The most distinctive residue at this site on large ribosomal subunit protein uL11 was a proline, leading into a proline-rich stretch beside an isoleucine and a methionine. A 65-residue minibinder was modelled against that patch.

Target sequence: MAKKVQAYVKLQVAAGMANPSPPVGPALGQQGVNIMEFCKAFNAKTDSIEKGLPIPVVITVYADRSFTFVTKTPPAAVLLKKAAGIKSGSGKPNKDKVGKISRAQLQEIAQTKAADMTGADIEAMTRSIEGTARSMGLVVED

Starting binder: SREMAYRRLARKIVREFPRFRANAELIVELARKAGSAEELIRALESLGFRGEKLRELAREFFRNQ

Predicted starting complex, target first:
């Protein structure tokens, strides 16, 4: 007897910093969900993660107004920015390079993201993350 | 008591906006923090509350303080 799903709410929420302000409050309040209950649960779940890091979350809202949620690793672009020590990518990535990243760093990011994914192929993920790095204007070394 | 006044306000608001029943304690906290009716209205509107009845309830509450 599974609960009937009422809605899915997809957000990015800063790790350890969920609160009732937009976008969290309106999105959950509209569905009748206890906003503070979600914020407390999310902050507890992301307690081990760097505070403020944007975390993708999918919230499943049920007809009885209860909820569950799953969190994903931060987007690859965020992890690449931190690893390369840059604030933003290039507006002209083929022409204006903004930083460097090693292949070992690419593999480390791929392993990080694979830990939260079913059936991950580390080599395919590494190639995808390399492509993302190049599109941001990072020079791939080693 | 003042705490009971906040709770009465929250009950009135939830009566007007039943989908927010699960958030009655949040409404109490916002009312406790607000220094004016406009502060409370802005906070509630940021959560998706809308309507003239909301503004009327908030203004009436602060008028009686």
């Amino acid at each position: 007897m599974a609960k009937k799903v009422q809605a899915y709410v997809k957000l990015q929420v800063a790790a350890g910093m969920a609160n009732p302000s937009p976008p969290v409050g309106p999105a959950l309040g509209q569905q009748g969900v206890n906003i503070m209950e979600f914020c407390k649960a999310f902050n507890a779940k992301t307690d081990s993660i760097e505070k403020g890091l944007p975390i993708p979350v999918v919230i499943t809202v049920y007809a009885d107004r209860s909820f569950t949620f799953v969190t994903k690793t931060p987007p690859a672009a965020v992890l690449l920015k931190k690893a390369a020590g840059i604030k933003s990518g290039s507006g002209k990535p083929n022409k204006d390079k903004v930083g460097k990243i090693s292949r070992a760093q690419l593999q480390e990011i791929a392993q990080t993201k694979a830990a939260d994914m079913t059936g991950a192929d580390i080599e395919a993920m590494t190639r995808s993350i390399e492509g993302t790095a190049r599109s941001m204007g990072l020079v791939v070394e080693d | 008591s003042r705490e009971m006044a906040y709770r009465r306000l929250a009950r009135k608001i939830v009566r007007e906006f039943p989908r927010f029943r699960a958030n009655a304690e949040l409404i109490v906290e916002l009312a406790r923090k607000a220094g004016s009716a406009e502060e409370l209205i802005r906070a509630l509107e940021s959560l998706g509350f809308r309507g003239e009845k909301l503004r009327e309830l908030a203004r009436e509450f602060f008028r009686n303080q």

All structures and outcomes here were predicted by computer rather than measured, and real binding may differ.

At the start, a binder loop carrying R19, F20, A22 and N23 lay along the target from G29 to I35. Binder L26, in helix 2, rested against target P20, I35 and M36, while binder S46 and L47, in helix 3, faced the prolines. Each set of changes was made to the best binder so far, called the working design.

## Design 1: R42S/A58V

Binder R42 in helix 3 and A58 in helix 4 had no lasting contact with the target. Compared with the starting binder, the one carrying R42S/A58V showed essentially no change in predicted affinity. Serine and valine stayed clear of the interface too, which probably explained the indifference. Neither was kept.

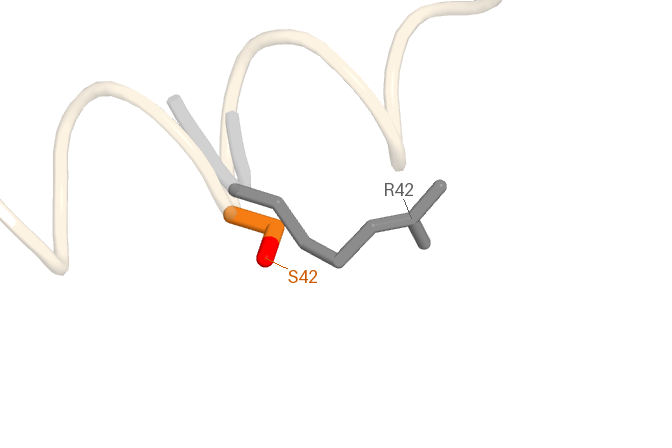
Close-up of R42S, with no target residue near enough to draw; in the close-ups, old side chains are gray, new ones orange and target residues blue. These views use one predicted model apiece and draw its polar contacts as dashes; the text follows the consensus of the predictions, so the two can differ.

## Design 2: A22Y/L26M

Binder A22 lay against target N34 and hydrogen-bonded to it through its backbone, while L26 touched target P20, I35 and M36. With A22Y/L26M, the complex was expected to form less readily. No reliable binding arrangement emerged. Tyrosine may have crowded the loop, or flexible methionine may have fitted less snugly than leucine. The starting binder stayed.

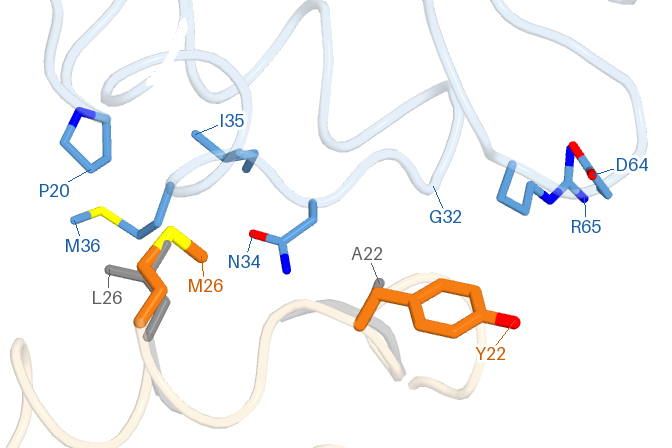
A22Y/L26M near target P20, G32, N34, I35, M36, D64 and R65.

## Design 3: L47Q

Binder L47 sat against target P20 and G25. L47Q gave a worse binder in the prediction and was dropped. Its placement on the target was uncertain, but a proline ring and a glycine offer a largely nonpolar surface, which would probably repay little of the cost of stripping water from a glutamine amide.

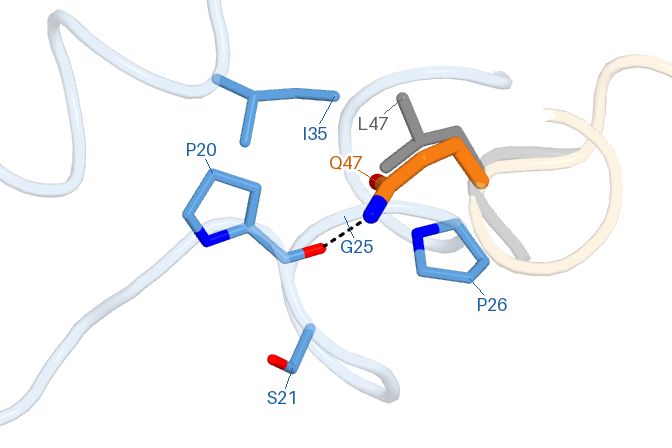
L47Q beside target P20, S21, G25, P26 and I35.

## Design 4: A22N/L47I

These changes replaced the loop alanine next to target N34 and the helix 3 leucine on target P20 and G25. Their predicted effect on binding was favorable, and this became the working design.

Binder N22 kept the packing and backbone hydrogen bond with target N34 and added a hydrogen bond to the backbone of target G32. Binder I47 stayed on target P20 but let go of G25. The added bond was a plausible cause, although neither change was tested alone.

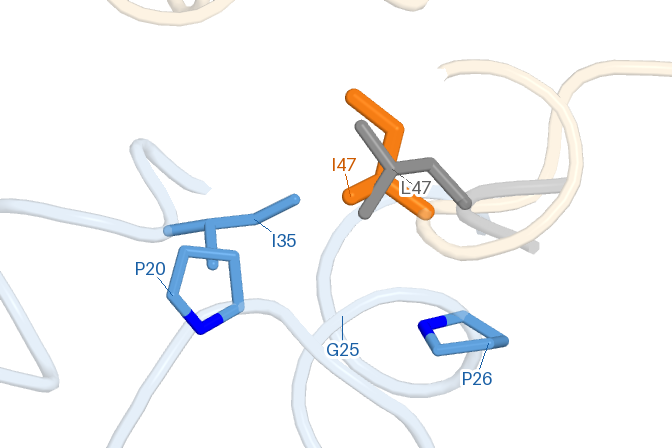
L47I with target P20, G25, P26 and I35.

## Design 5: N23H/I47V

Binder N23 hydrogen-bonded to the backbone of target V33 and I35 and also leaned on I35; binder I47 touched target P20. Against the working design, N23H/I47V showed a large loss of predicted affinity and was discarded. The binder could not be placed with confidence. A histidine ring may have missed the backbone groups that the amide reached, and valine offered less nonpolar surface.

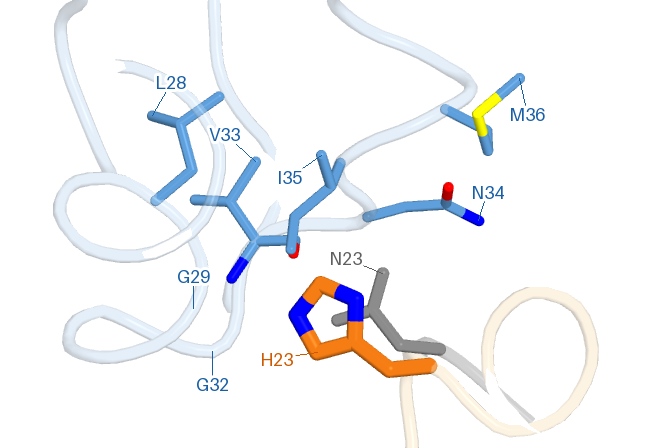
N23H laid onto the earlier design's pose, near target G29, V33, N34 and I35.

## Design 6: N23F/G48W

Binder N23 held the target backbone at V33 and I35, while G48, in the loop after helix 3, only grazed target P26. After N23F/G48W, the complex was expected to form much less readily, so both were left behind. There was no dependable structure to inspect. Phenylalanine lacks the amide's hydrogen-bonding groups, and tryptophan may have strained a loop that relied on glycine's flexibility.

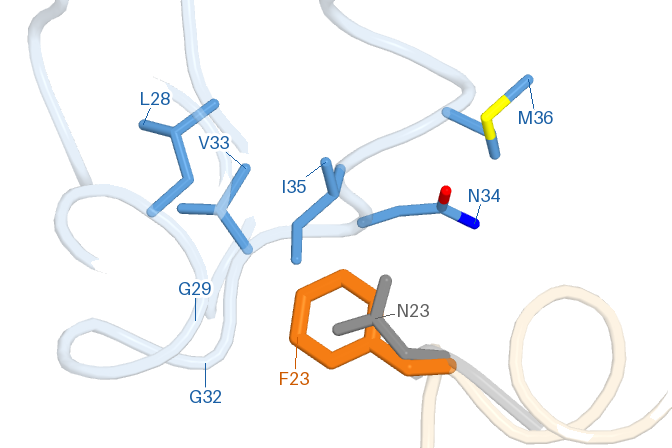
N23F superimposed on the earlier design's pose, among target L28, G29 and G32 through M36.

## Design 7: F20Y

The ring of binder loop residue F20 rested on target G29, where the lack of a side chain leaves the helix surface accessible. F20Y made a better predicted binder and was carried forward. Tyrosine covered the same glycine, with no new hydrogen bond to the target. Its hydroxyl may have suited a partly exposed edge, but the contacts did not explain the gain.

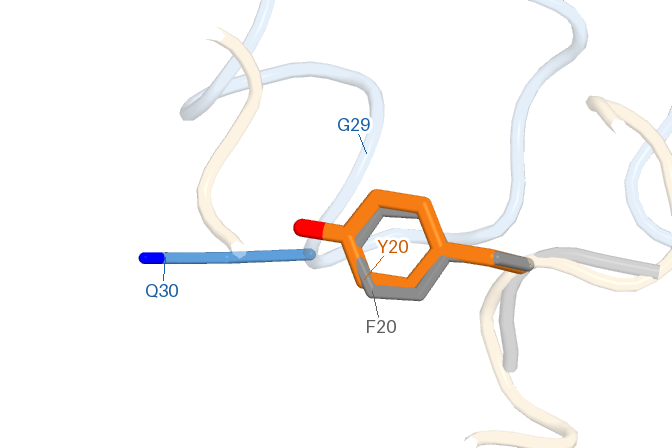
F20Y next to target G29 and Q30.

## Design 8: G35K

Binder G35 lay in the loop between helices 2 and 3, away from the target. The computed effect of G35K on binding was unfavorable, and glycine stayed. Lysine made no stable target contact either, so the cause was probably indirect. Glycine permits backbone angles that other residues find costly, and this turn may have needed them.

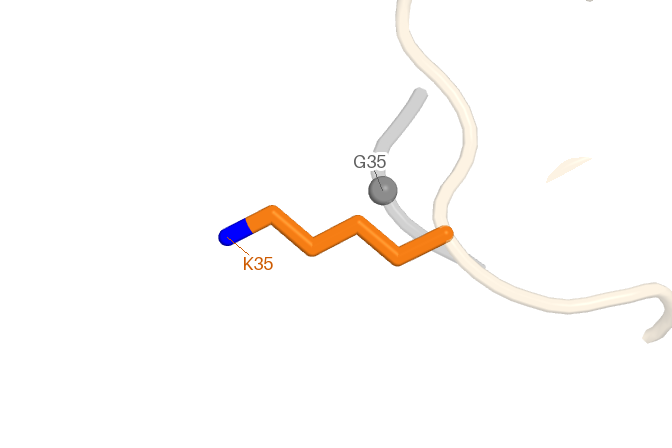
G35K, with no target residue close enough to show.

## Design 9: M4E

Binder M4 sat in helix 1, outside the interface. Relative to the working design, the M4E binder showed about the same predicted affinity. Glutamate did not engage the target either, suggesting that a charge this far away mattered little. The change was not adopted.

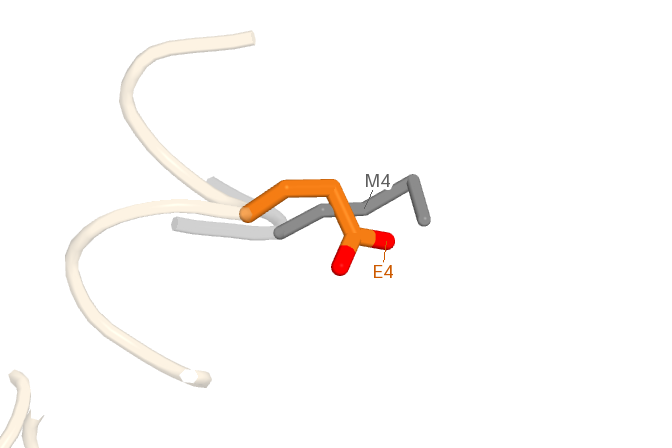
M4E, too far from the target for any of its residues to appear.

## Design 10: R19E/L26F

In the working design, binder R19 lay against target Q30 and hydrogen-bonded to its backbone, and L26 spanned target P20, I35 and M36. With R19E/L26F, the complex was predicted to form far less readily, and the pair was rejected.

Binder E19 only brushed target G29, Q30 and G32, while F26 kept target P20 and M36 but lost I35. Glutamate is shorter than arginine and cannot donate the same hydrogen bond, and a flat ring may have fitted the patch less well than a branched chain. Either could have contributed.

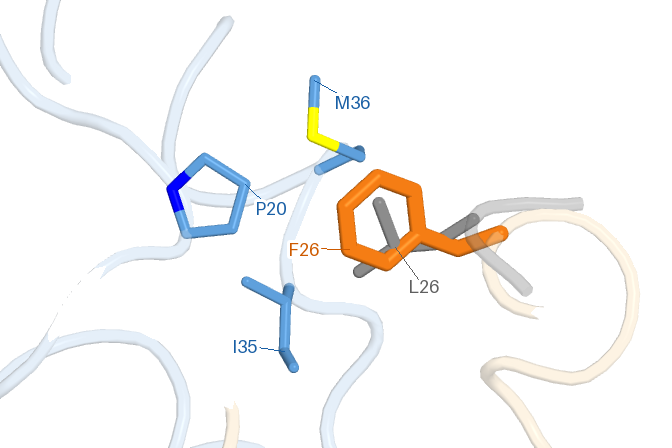
L26F against target P20, I35 and M36.

## Design 11: S46N/I47V

Binder S46 skimmed target P20, S21, P22 and P26, and I47 by now reached target I35 as well as P20. S46N/I47V yielded a worse modelled binder and was set aside.

Binder N46 settled on target P22, and V47 retained P20 but not I35. Elsewhere, binder F49 picked up target I35, while R19 and Y20 lost their packing on target Q30 and G29. The binder may have shifted toward its helix 3 side at the expense of the loop.

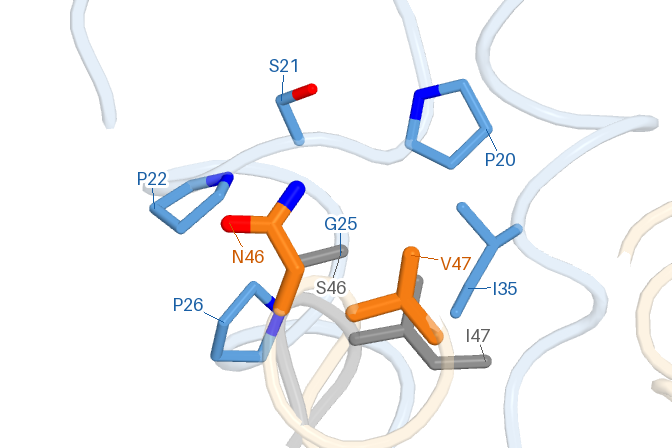
S46N/I47V with target P20, S21, P22, G25, P26 and I35.

## Design 12: E38R/F49L

Neither binder E38 in helix 3 nor F49 in the following loop touched the target consistently in the working design. The predicted effect of E38R/F49L on binding was favorable, and both changes were kept. R38 and L49 also lacked persistent target contacts, so the interface offered no direct explanation. Altered surface charge or better packing within the binder might have helped.

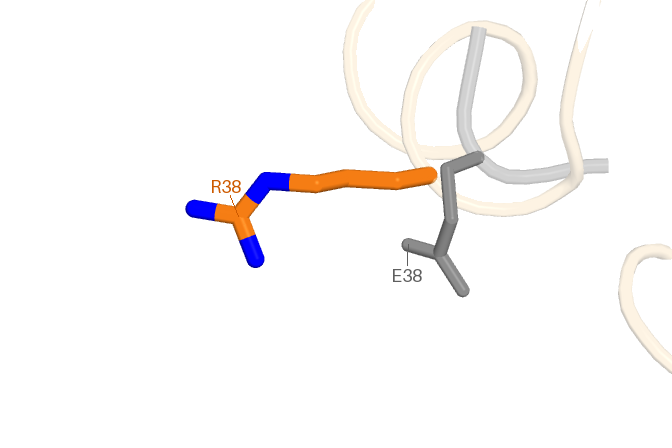
E38R, with no target residue within drawing range.

## Design 13: S46W/G48L

Binder S46 lightly touched target P20, S21, P22, G25 and P26, and G48 just reached target P26 and Q30. Compared with the working design, S46W/G48L showed a large drop in computed affinity and went no further.

Yet binder W46 pressed on target S21 and P22, L48 on target P26 and Q30, and I47 gained target G25. The added contacts did not account for the loss. Perhaps the bulk hindered seating, or replacing glycine strained the loop.

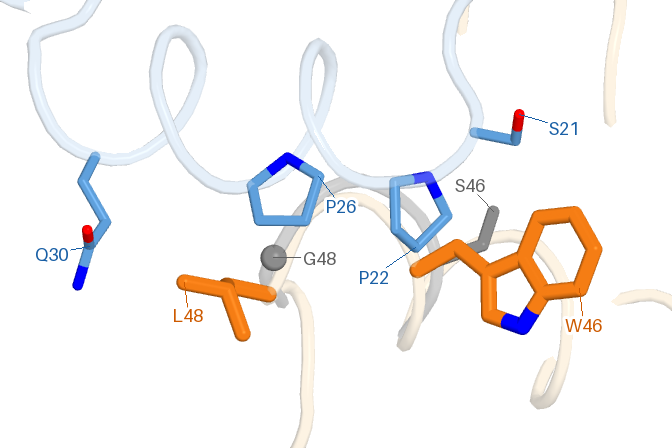
S46W/G48L facing target S21, P22, P26 and Q30.

## Design 14: N23F

Binder N23, still bonded to the backbone of target V33 and I35, was this time changed alone. With N23F, the complex was expected to form much less readily, and asparagine was retained. No trustworthy bound arrangement was found. This change was enough for a large predicted loss without the G48W of design 6, probably because a bulky ring left the target's backbone groups without a partner.

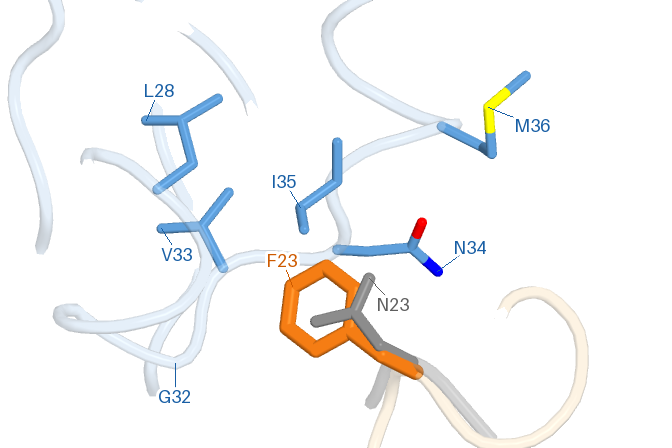
N23F placed on the earlier design's pose, beside target L28 and G32 through M36.

## Design 15: R21A/L26A

Binder loop residue R21 made only glancing contact with target R65, whereas L26 nestled among target P20, I35 and M36. R21A/L26A produced a far worse predicted binder and was not kept. Neither alanine held a contact with the target. Losing leucine's nonpolar packing seemed the likelier cause, though a role for R21 could not be excluded.

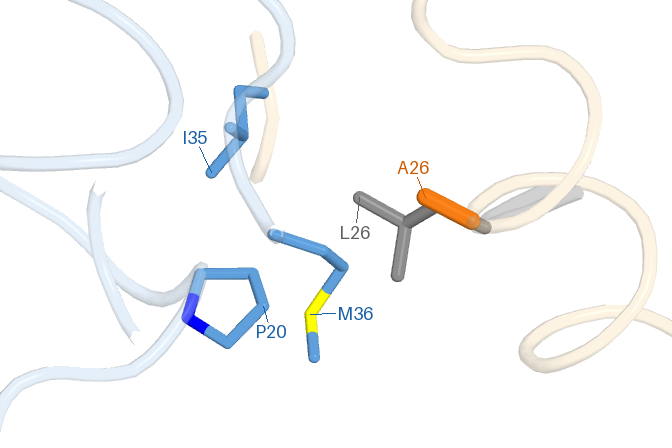
L26A opposite target P20, I35 and M36.

## Design 16: Y20R/N23W

Binder Y20 covered target G29, and N23 bonded to the target backbone at V33 and I35. The modelled effect of Y20R/N23W on binding was strongly unfavorable, leaving the working design unchanged. The bound position was too uncertain to read. Replacing the small amide with tryptophan could have explained the loss by itself, so little could be concluded about arginine.

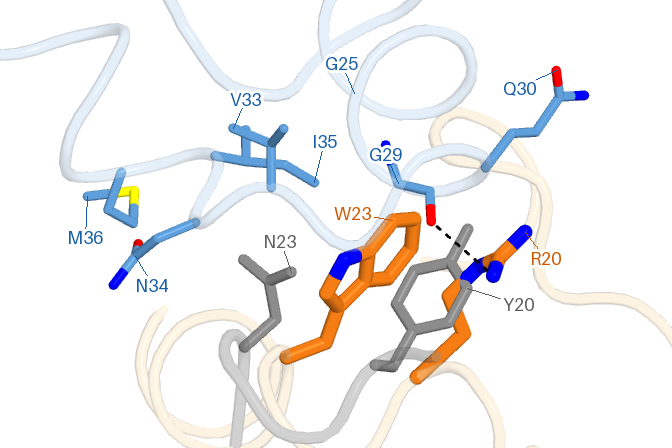
Y20R/N23W near target G25, G29, Q30 and V33 through M36.

## Design 17: N23V/L26F

Binder N23 and L26 both touched target I35, the former also bonding to the target backbone and the latter reaching P20 and M36. Beside the working design, the N23V/L26F binder showed a steep loss of predicted affinity and was dropped. It found no convincing position on the target. Valine is close to asparagine in size but its side chain cannot hydrogen-bond, and phenylalanine may again have fitted poorly.

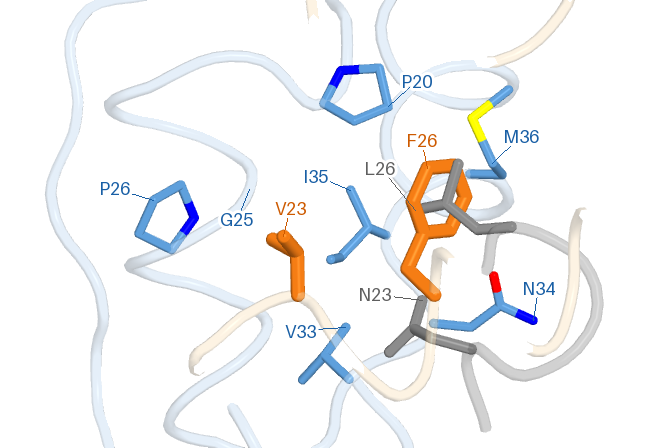
N23V/L26F with target P20, G25, P26 and V33 through M36.

## The resulting binder

The best overall was design 12, carrying F20Y/A22N/E38R/L47I/F49L. It was predicted to bind far better than the start, and its interface was modelled with confidence.

Final binder: SREMAYRRLARKIVREFPRYRNNAELIVELARKAGSARELIRALESIGLRGEKLRELAREFFRNQ

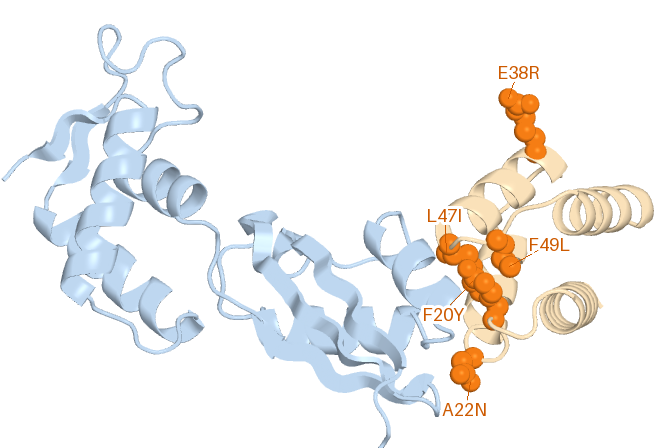
The whole final complex, with the target pale blue, the binder pale orange and side chains that differ from the start as orange spheres.

The predictions favored a binder loop that hydrogen-bonded to the target's backbone, with nonpolar packing alongside. Asparagine at binder position 23, facing target V33 and I35, had the clearest support: every design replacing it fared far worse, although only phenylalanine was tested alone. Around it, the preferred loop had asparagine at 22 for target G32 and N34, tyrosine at 20 over target G29, and a long hydrogen-bond donor, arginine, at 19 for target Q30.

On the nonpolar patch, they favored medium-sized branched side chains: leucine at binder position 26 against target P20, I35 and M36, and isoleucine at 47 against target P20 and I35. The evidence for binder positions 19, 22 and 26, and for isoleucine over leucine at 47, came only from paired changes, as did that for R38 and L49 outside the interface.

They disfavored glutamine at binder position 47, lysine in place of the binder's loop glycine at 35, and bulky side chains at 46 and 48 together, even when that bulk touched more of the target.